The target is the DUF1934 domain-containing protein from Fusobacteriota, and the binder is a nanobody.

Target sequence: MKLRVKTTDSFGENYDKTFEATKEESNVGIKYTYSDEHAKVRIFILKDKIQIIRDGDIRSNKLLKENQKTSFAYKASYMSRNFEIFTKSLTIVDKKISAVYSIFEEDEILNELTLDIIEL

Starting nanobody, the first working design: QVQLVETGGGSVQAGDSLTLSCAASERISRLVYLGWYRQVPGKEREPVAALDVRDGRTNYADSVEGRFTISRDNAKNTMYLRMSSLKPEDTAVYYCAAADPYGARGDILYWGQGTQVTVSS

This is the structural model for those sequences.
Amino acid sequence: MKLRVKTTDSFGENYDKTFEATKEESNVGIKYTYSDEHAKVRIFILKDKIQIIRDGDIRSNKLLKENQKTSFAYKASYMSRNFEIFTKSLTIVDKKISAVYSIFEEDEILNELTLDIIEL
Amino acid sequence: QVQLVETGGGSVQAGDSLTLSCAASERISRLVYLGWYRQVPGKEREPVAALDVRDGRTNYADSVEGRFTISRDNAKNTMYLRMSSLKPEDTAVYYCAAADPYGARGDILYWGQGTQVTVSS
Repeated sequence: MKLRVKTTDSFGENYDKTFEATKEESNVGIKYTYSDEHAKVRIFILKDKIQIIRDGDIRSNKLLKENQKTSFAYKASYMSRNFEIFTKSLTIVDKKISAVYSIFEEDEILNELTLDIIEL
Repeated sequence: QVQLVETGGGSVQAGDSLTLSCAASERISRLVYLGWYRQVPGKEREPVAALDVRDGRTNYADSVEGRFTISRDNAKNTMYLRMSSLKPEDTAVYYCAAADPYGARGDILYWGQGTQVTVSS
């Protein structure tokens, strides 16, 4: 199936790509799996949260849950960090997932992002 | 959208010093990870040095510790690898790398195109 992933951020960067993805459904939620140029990506859509796992040269794990502070684990060669995420809004409607969230560390806002994940 | 360009490679004798430069198209102060890697033909690319931009911590491969120094100049958007006491075993293509872990592009490691370092005995 086709999956469109769009992000924007507070620095004016944009990302808009469409992937050939595998969709798995269960009684606990939906799992999308695809590969981009840099990583294997797994997106878990659960009732009230989204988990995004990237496995490549950079390994990362982002958890998004509306109106909550959650973790963002990040790993590169010789470096491992945990950032924090606050999700201002999270909408799961039909074949579209939309989120607005901030990434921060020790109360410093590092970026503000929008995310749209769209089944085509 | 981060583009990285290495310069400063070349041929030197064992025991010589050489400094590699890596110019970035974006402000390197927004990047969290800066690194140098090297690759010998027929072998996998290996990490050589890393710099955590937020806390200034550096790390090195055992084979280069004490001889190589990673650094940066934020005003010039440039990172460096100063290599001293070079050995024939240091012969490789050297790549700079950088990451924006919180950017819109989803935790991508950006790579330069590489610069050749050749150390003759």

No laboratory measurements stand behind what follows: the structures and the binding outcomes alike are computed predictions.

Candidate 1: V32→L, Y102→F, G103→R

Is it correct to say that the candidate with V32→L in CDR1 and Y102→F and G103→R in CDR3 outperforms the working design in binding the target?

Result: Correct; it is predicted to outperform it, and all three swaps are carried forward. V32 touches only target M79, while the longer L32 also reaches Y74 and F83. F102 keeps Y102's contacts with I103 and L110 and its backbone H-bond to N111, and adds F72 and F83. G103 makes only slight contact; R103 forms a salt bridge with target E13. Greater nonpolar contact and a new charge pair plausibly both help, but the three swaps are not separated.

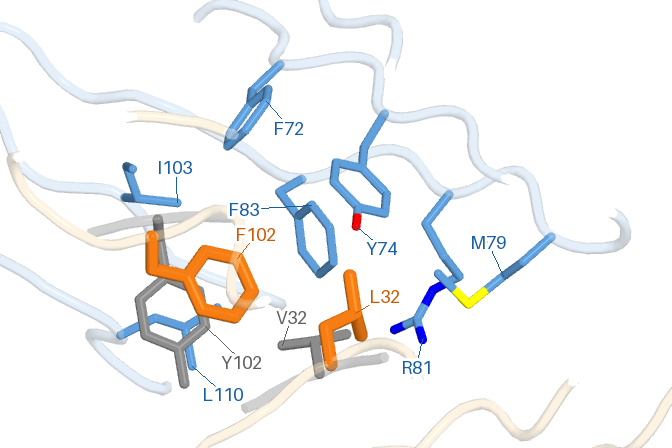
Close-up of V32→L and Y102→F, with the old side chains gray, the new ones orange and the target's residues, including Y74, F83, I103 and L110, blue. These views use one predicted model apiece and draw its polar contacts as dashes; the text goes by what most predictions agree on, which may be fewer bonds.

Candidate 2: L32→F, N59→F

With L32→F in CDR1 and N59→F in CDR2, is binding to the target tightened or loosened?

Result: Loosened, by prediction; neither swap is kept. F32 holds on to target F83 and gains L110, but gives up Y74 and M79. N59 both packs against Y78 and H-bonds to its backbone; F59 keeps only the packing. Phenylalanine's side chain cannot H-bond, which may be part of the cost, though the share of each swap is unknown.

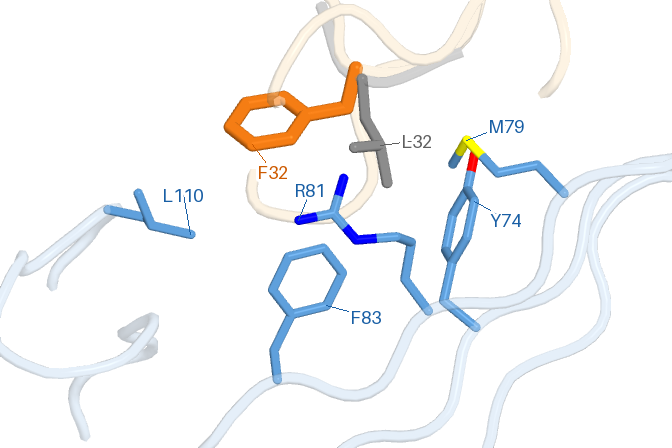
Close-up of L32→F with target residues Y74, M79, F83 and L110.

Candidate 3: F102→Y, R103→G

What happens to binding of the target when the binder carries F102→Y and R103→G, both in CDR3?

Result: Binding probably deteriorates, so F102 and R103 stay. Y102 still meets target F83, I103 and L110 and keeps the backbone H-bond to N111, but it loses F72. G103 has no side chain to pair with E13, so that salt bridge disappears. The lost charge pair is a likely contributor, but the two swaps come together and cannot be ranked.

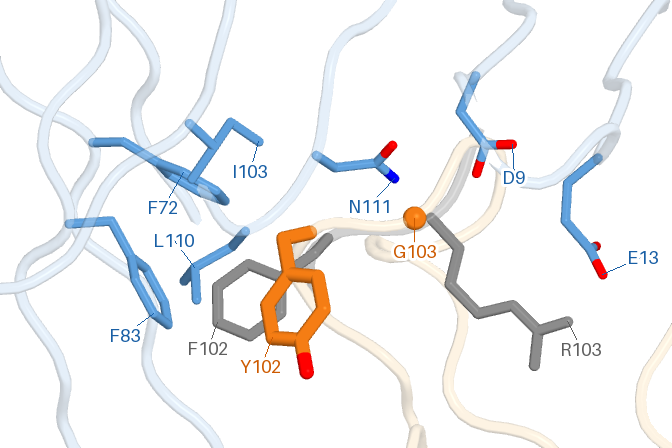
Close-up of F102→Y and R103→G with target residues E13, F72, F83 and N111.

Candidate 4: D52→A, A104→G, D107→L

Is it correct to say that the candidate with D52→A in CDR2 and A104→G and D107→L in CDR3 outperforms the working design?

Result: Incorrect; it is predicted to underperform by a wide margin, and the working design stands. Before the swaps, D52 forms a salt bridge with target R81, A104 nestles against T7, T8, D9 and E13, and D107 H-bonds to S60. Afterwards the model settles on no reliable placement, so the new contacts cannot be read. Alanine and leucine cannot replace the two aspartates' polar links, a reasonable but partial explanation for the combined loss.

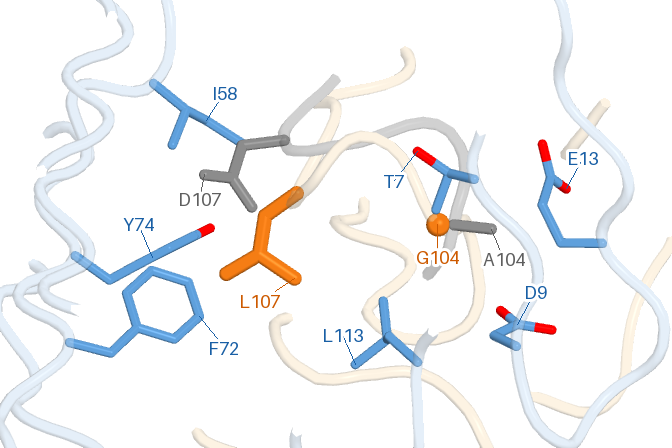
Close-up of A104→G and D107→L with target residues T7, D9, E13, I58 and Y74.

Candidate 5: R30→S, Y33→G, F102→Y

With R30→S and Y33→G in CDR1 and F102→Y in CDR3, is binding tightened or loosened?

Result: Loosened, by the model's estimate; none of the three is adopted. Residue 30 has no lasting target contact before or after. Y33 packs on target A76 and M79, and its side chain H-bonds to the backbone of S77; G33 merely grazes M79. Y102 again loses F72. Removing a whole aromatic side chain at 33 probably matters, but the trial does not isolate it.

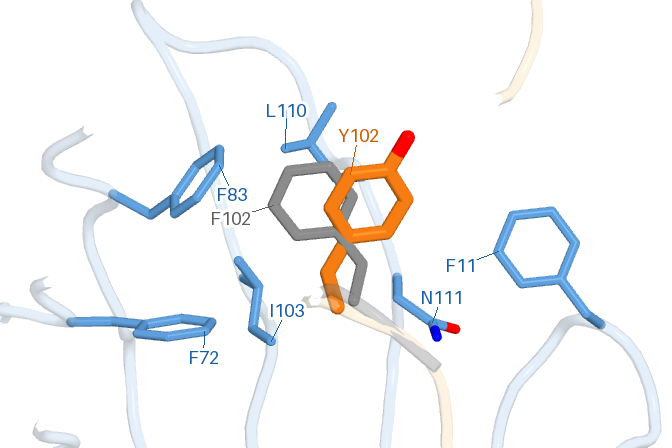
Close-up of F102→Y with target residues F72, F83, I103, L110 and N111.

Candidate 6: Y33→W, R54→Y

What happens to binding when the binder carries Y33→W in CDR1 and R54→Y in CDR2?

Result: Binding probably deteriorates, and the working design is unchanged. W33 keeps Y33's contacts with target A76 and M79 and its H-bond to the backbone of S77, and adds packing on S77. At 54 the change is sharper: R54 makes salt bridges with E105 and E108, whereas the uncharged Y54 only packs on R81 and E105. Losing those charge pairs is the likelier reason, though the pair of swaps leaves it unproven.

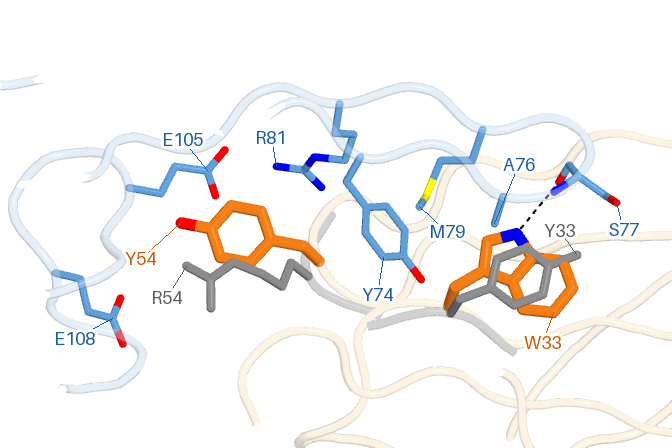
Close-up of Y33→W and R54→Y with target residues A76, S77, M79, E105 and E108.

Candidate 7: A50→Y

Is it correct to say that the A50→Y candidate, altered in CDR2, outperforms the working design?

Result: Incorrect; it is expected to underperform, and A50 stays. The new side chain actually gains contact: A50 packs on target Y78, and Y50 on both Y78 and M79. Around it, however, Y33 loses its H-bond to the backbone of S77 and P47 loses its packing on S77. A bulky ring where a small residue sat may disturb these neighbors, so more contact at one position need not mean a better interface.

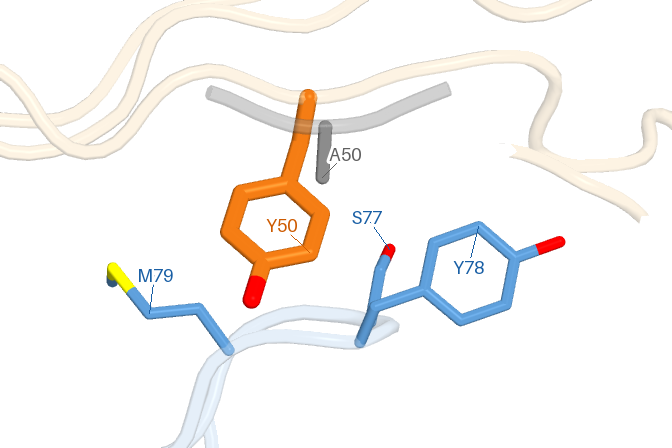
Close-up of A50→Y with target residues S77, Y78 and M79.

Candidate 8: A99→V, A104→D

With A99→V and A104→D, both in CDR3, is binding tightened or loosened?

Result: Loosened, and heavily, by prediction; both swaps are dropped. V99 keeps A99's contact with target I58 and adds Y74. A104, by contrast, packs on T7, T8, D9 and E13 and makes a backbone H-bond to D9; D104 loses all of that and sits near E13 with the same negative charge. Repulsion there is a natural suspect, although A99→V is present too.

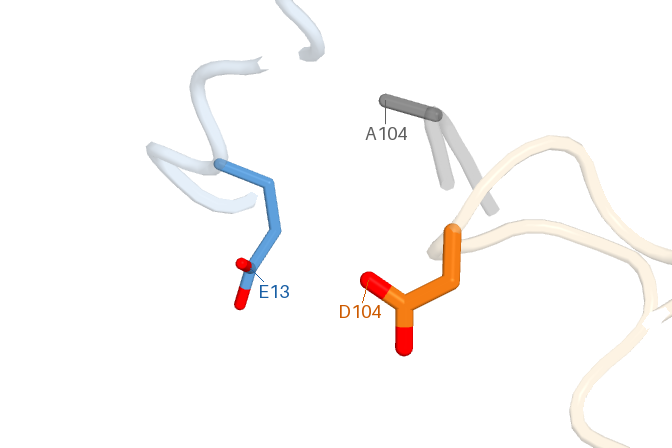
Close-up of A104→D with target residue E13, the old binder laid onto the new pose.

Candidate 9: R54→K, F102→Q, I108→W

What happens to binding when the binder carries R54→K in CDR2 and F102→Q and I108→W in CDR3?

Result: Binding probably deteriorates badly, so nothing is carried forward. K54 still forms salt bridges, now with target E105 and E106 rather than E105 and E108. W108 packs on H38, as I108 does. Q102 keeps L110 and the backbone H-bond to N111 but loses F72, F83 and I103. A polar side chain suits that nonpolar group poorly, which may explain much of the drop, but not provably all.

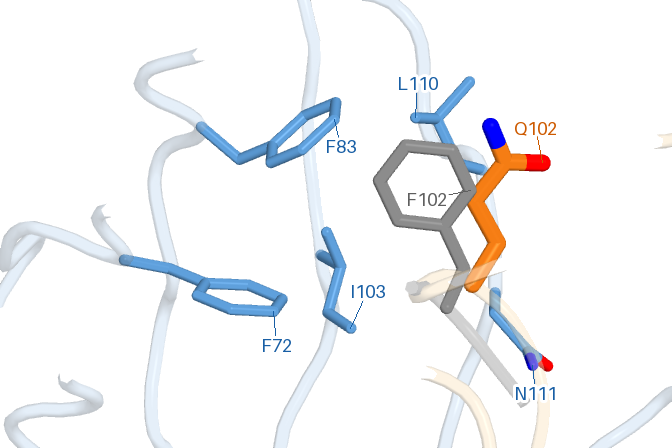
Close-up of F102→Q with target residues F72, F83, I103, L110 and N111.

Candidate 10: A99→D

Is it correct to say that the A99→D candidate, altered in CDR3, outperforms the working design?

Result: Correct; it is predicted to outperform it, and D99 joins the working design. A99 packs only on target I58. D99 keeps that contact, also packs on Y74 and H-bonds to it. As the only swap, it gets the credit, and the added polar link to the tyrosine is the likely reason.

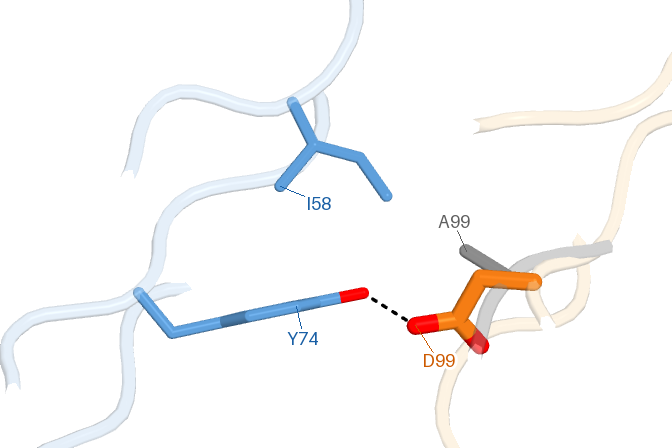
Close-up of A99→D with target residues I58 and Y74.

Candidate 11: Y33→E, R54→Y

With Y33→E in CDR1 and R54→Y in CDR2, is binding tightened or loosened?

Result: Loosened, by the look of the prediction; Y33 and R54 remain. E33 H-bonds to target S77 and still packs on M79, but loses A76. Y54 packs on R81 and makes neither of R54's salt bridges with E105 and E108. As in candidate 6, the missing positive charge at 54 is a plausible cause, again clouded by a second swap.

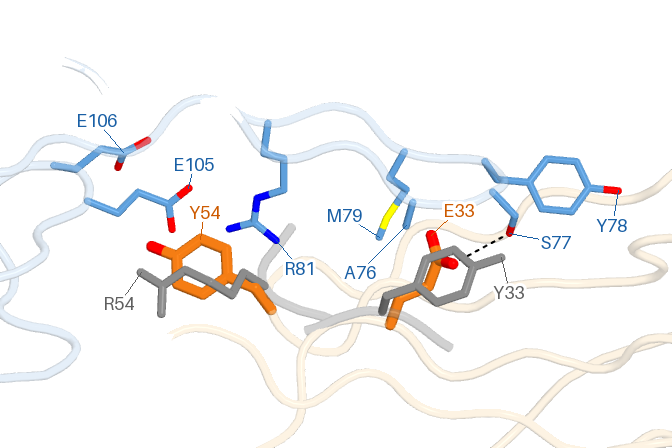
Close-up of Y33→E and R54→Y with target residues A76, S77, M79, R81 and E105.

Candidate 12: Y33→V, R103→Y, A104→G

What happens to binding when the binder carries Y33→V in CDR1 and R103→Y and A104→G in CDR3?

Result: Binding probably deteriorates sharply, and the working design stays as it is. V33 keeps target M79 but loses A76. Y103 still packs on F11 but has no charge to pair with E13. G104 loses the packing on T7, T8, D9 and E13, and its backbone H-bond moves from D9 to T7. Three positions weaken together, so the blame cannot be divided.

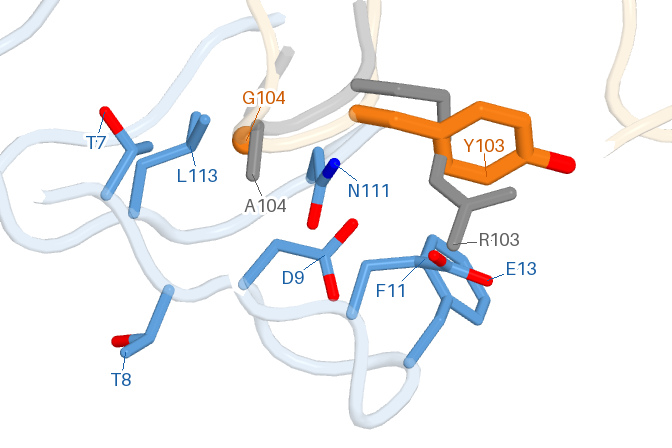
Close-up of R103→Y and A104→G with target residues T7, T8, D9, F11 and E13.

Candidate 13: L31→F, R105→K

Is it correct to say that the candidate with L31→F in CDR1 and R105→K in CDR3 outperforms the working design?

Result: Correct; the prediction places it ahead, and both swaps are carried forward. Neither L31 nor F31 has a lasting target contact. R105 makes a salt bridge with target E13 and packs on Y15; K105 keeps Y15, packs on E13 and makes a backbone H-bond to it instead. These contacts do not clearly explain the gain, nor show which swap brings it.

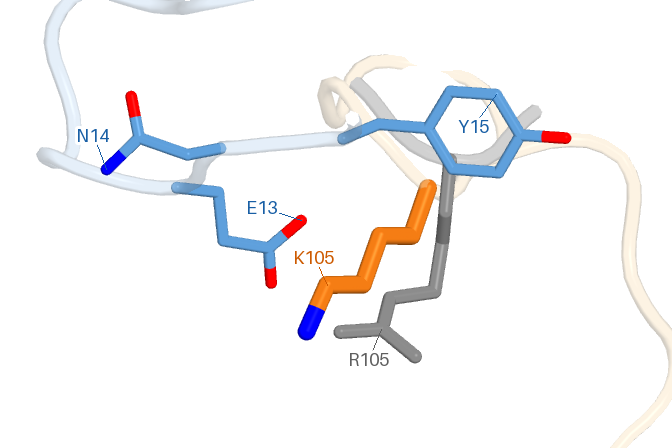
Close-up of R105→K with target residues E13, N14 and Y15.

Candidate 14: L109→M

With L109→M in CDR3, is binding tightened or loosened?

Result: Seemingly neither, by prediction; L109 is retained. L109 and M109 both pack on target D57 and I58. The two side chains are similar in size and both nonpolar, which fits the level outcome.

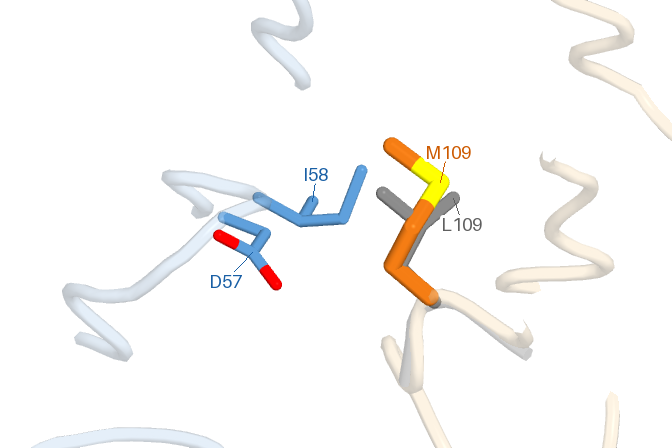
Close-up of L109→M with target residues D57 and I58.

Candidate 15: Y33→I

What happens to binding when the binder carries Y33→I in CDR1?

Result: Binding probably deteriorates greatly, and Y33 stays. I33 still packs on target A76 and M79, but the H-bond from Y33's side chain to the backbone of S77 is gone. With no other swap present, the loss belongs to this one. Isoleucine is nonpolar and cannot make that bond, the most likely reason.

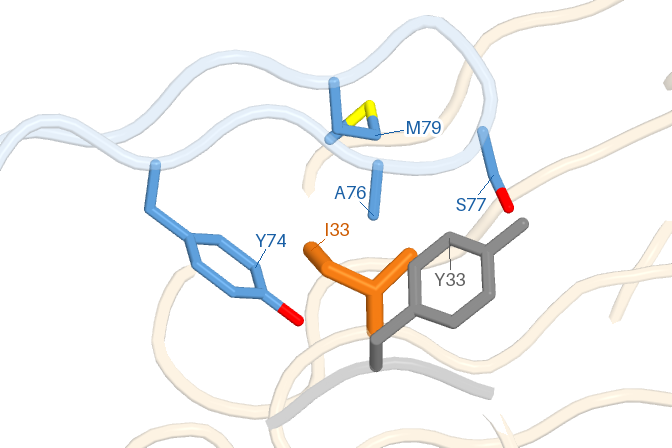
Close-up of Y33→I with target residues A76, S77 and M79.

Candidate 16: L32→F, R103→S, I108→E

Is it correct to say that the candidate with L32→F in CDR1 and R103→S and I108→E in CDR3 outperforms the working design?

Result: Incorrect; it is predicted to fall far short, and none of its swaps is kept. F32 retains target Y74, M79 and F83 and adds R81. S103 loses the salt bridge with E13. E108 still packs on H38 and gains a salt bridge with target R54, but sits near the like-charged D36. D99 also loses its packing on I58 and Y74. The lost pairing with E13 may contribute; the split is unknown.

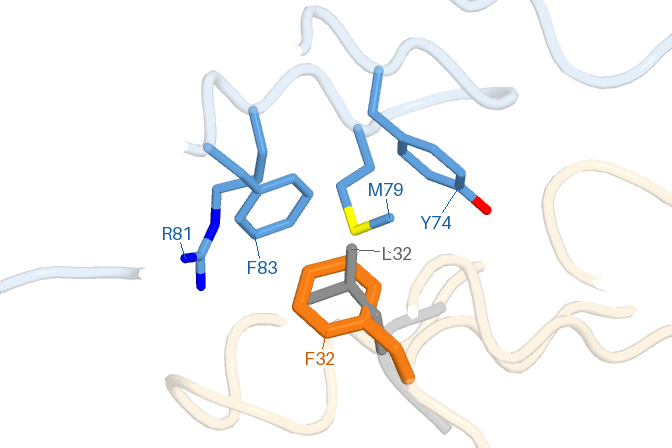
Close-up of L32→F with target residues Y74, M79, R81 and F83.

What the target wants

The best design overall is the working design after candidate 13. It carries L31→F, V32→L, A99→D, Y102→F, G103→R and R105→K, and is predicted to bind far better than the start.

Final sequence: QVQLVETGGGSVQAGDSLTLSCAASERISRFLYLGWYRQVPGKEREPVAALDVRDGRTNYADSVEGRFTISRDNAKNTMYLRMSSLKPEDTAVYYCAADDPFRAKGDILYWGQGTQVTVSS

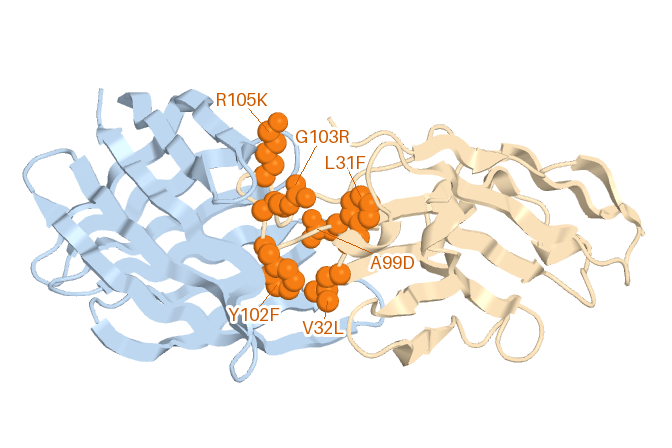
The whole final complex, with the target pale blue, the binder pale orange and the side chains that differ from the start shown as orange spheres.

The predictions favor a binder that joins nonpolar packing to well-placed charges and H-bonds. Position 33 wants tyrosine: G, W, E, V and I all appear in losing candidates, and I loses badly on its own. Position 99 favors aspartate, which reaches target Y74 and wins alone. Position 50 should stay small, since tyrosine there loses alone, while 109 accepts leucine or methionine equally.

Other lessons are less certain because swaps came together. Position 102 seems to want phenylalanine against target F72, F83, I103 and L110; Y and Q appear only in losing sets. Position 32 seems to suit leucine better than phenylalanine. Arginine at 103 can pair with target E13, and every set that removes it loses. Position 54 appears to need a positive charge facing E105 and E108, though lysine's one trial, in mixed company, also fails. Alanine at 104 fits beside D9 and E13, where glycine and aspartate both accompany heavy losses. D52 and D107 look worth keeping for their polar links.

The things to avoid, then, are negative charge beside target E13, polar side chains against the nonpolar cluster, and extra bulk that costs neighboring contacts.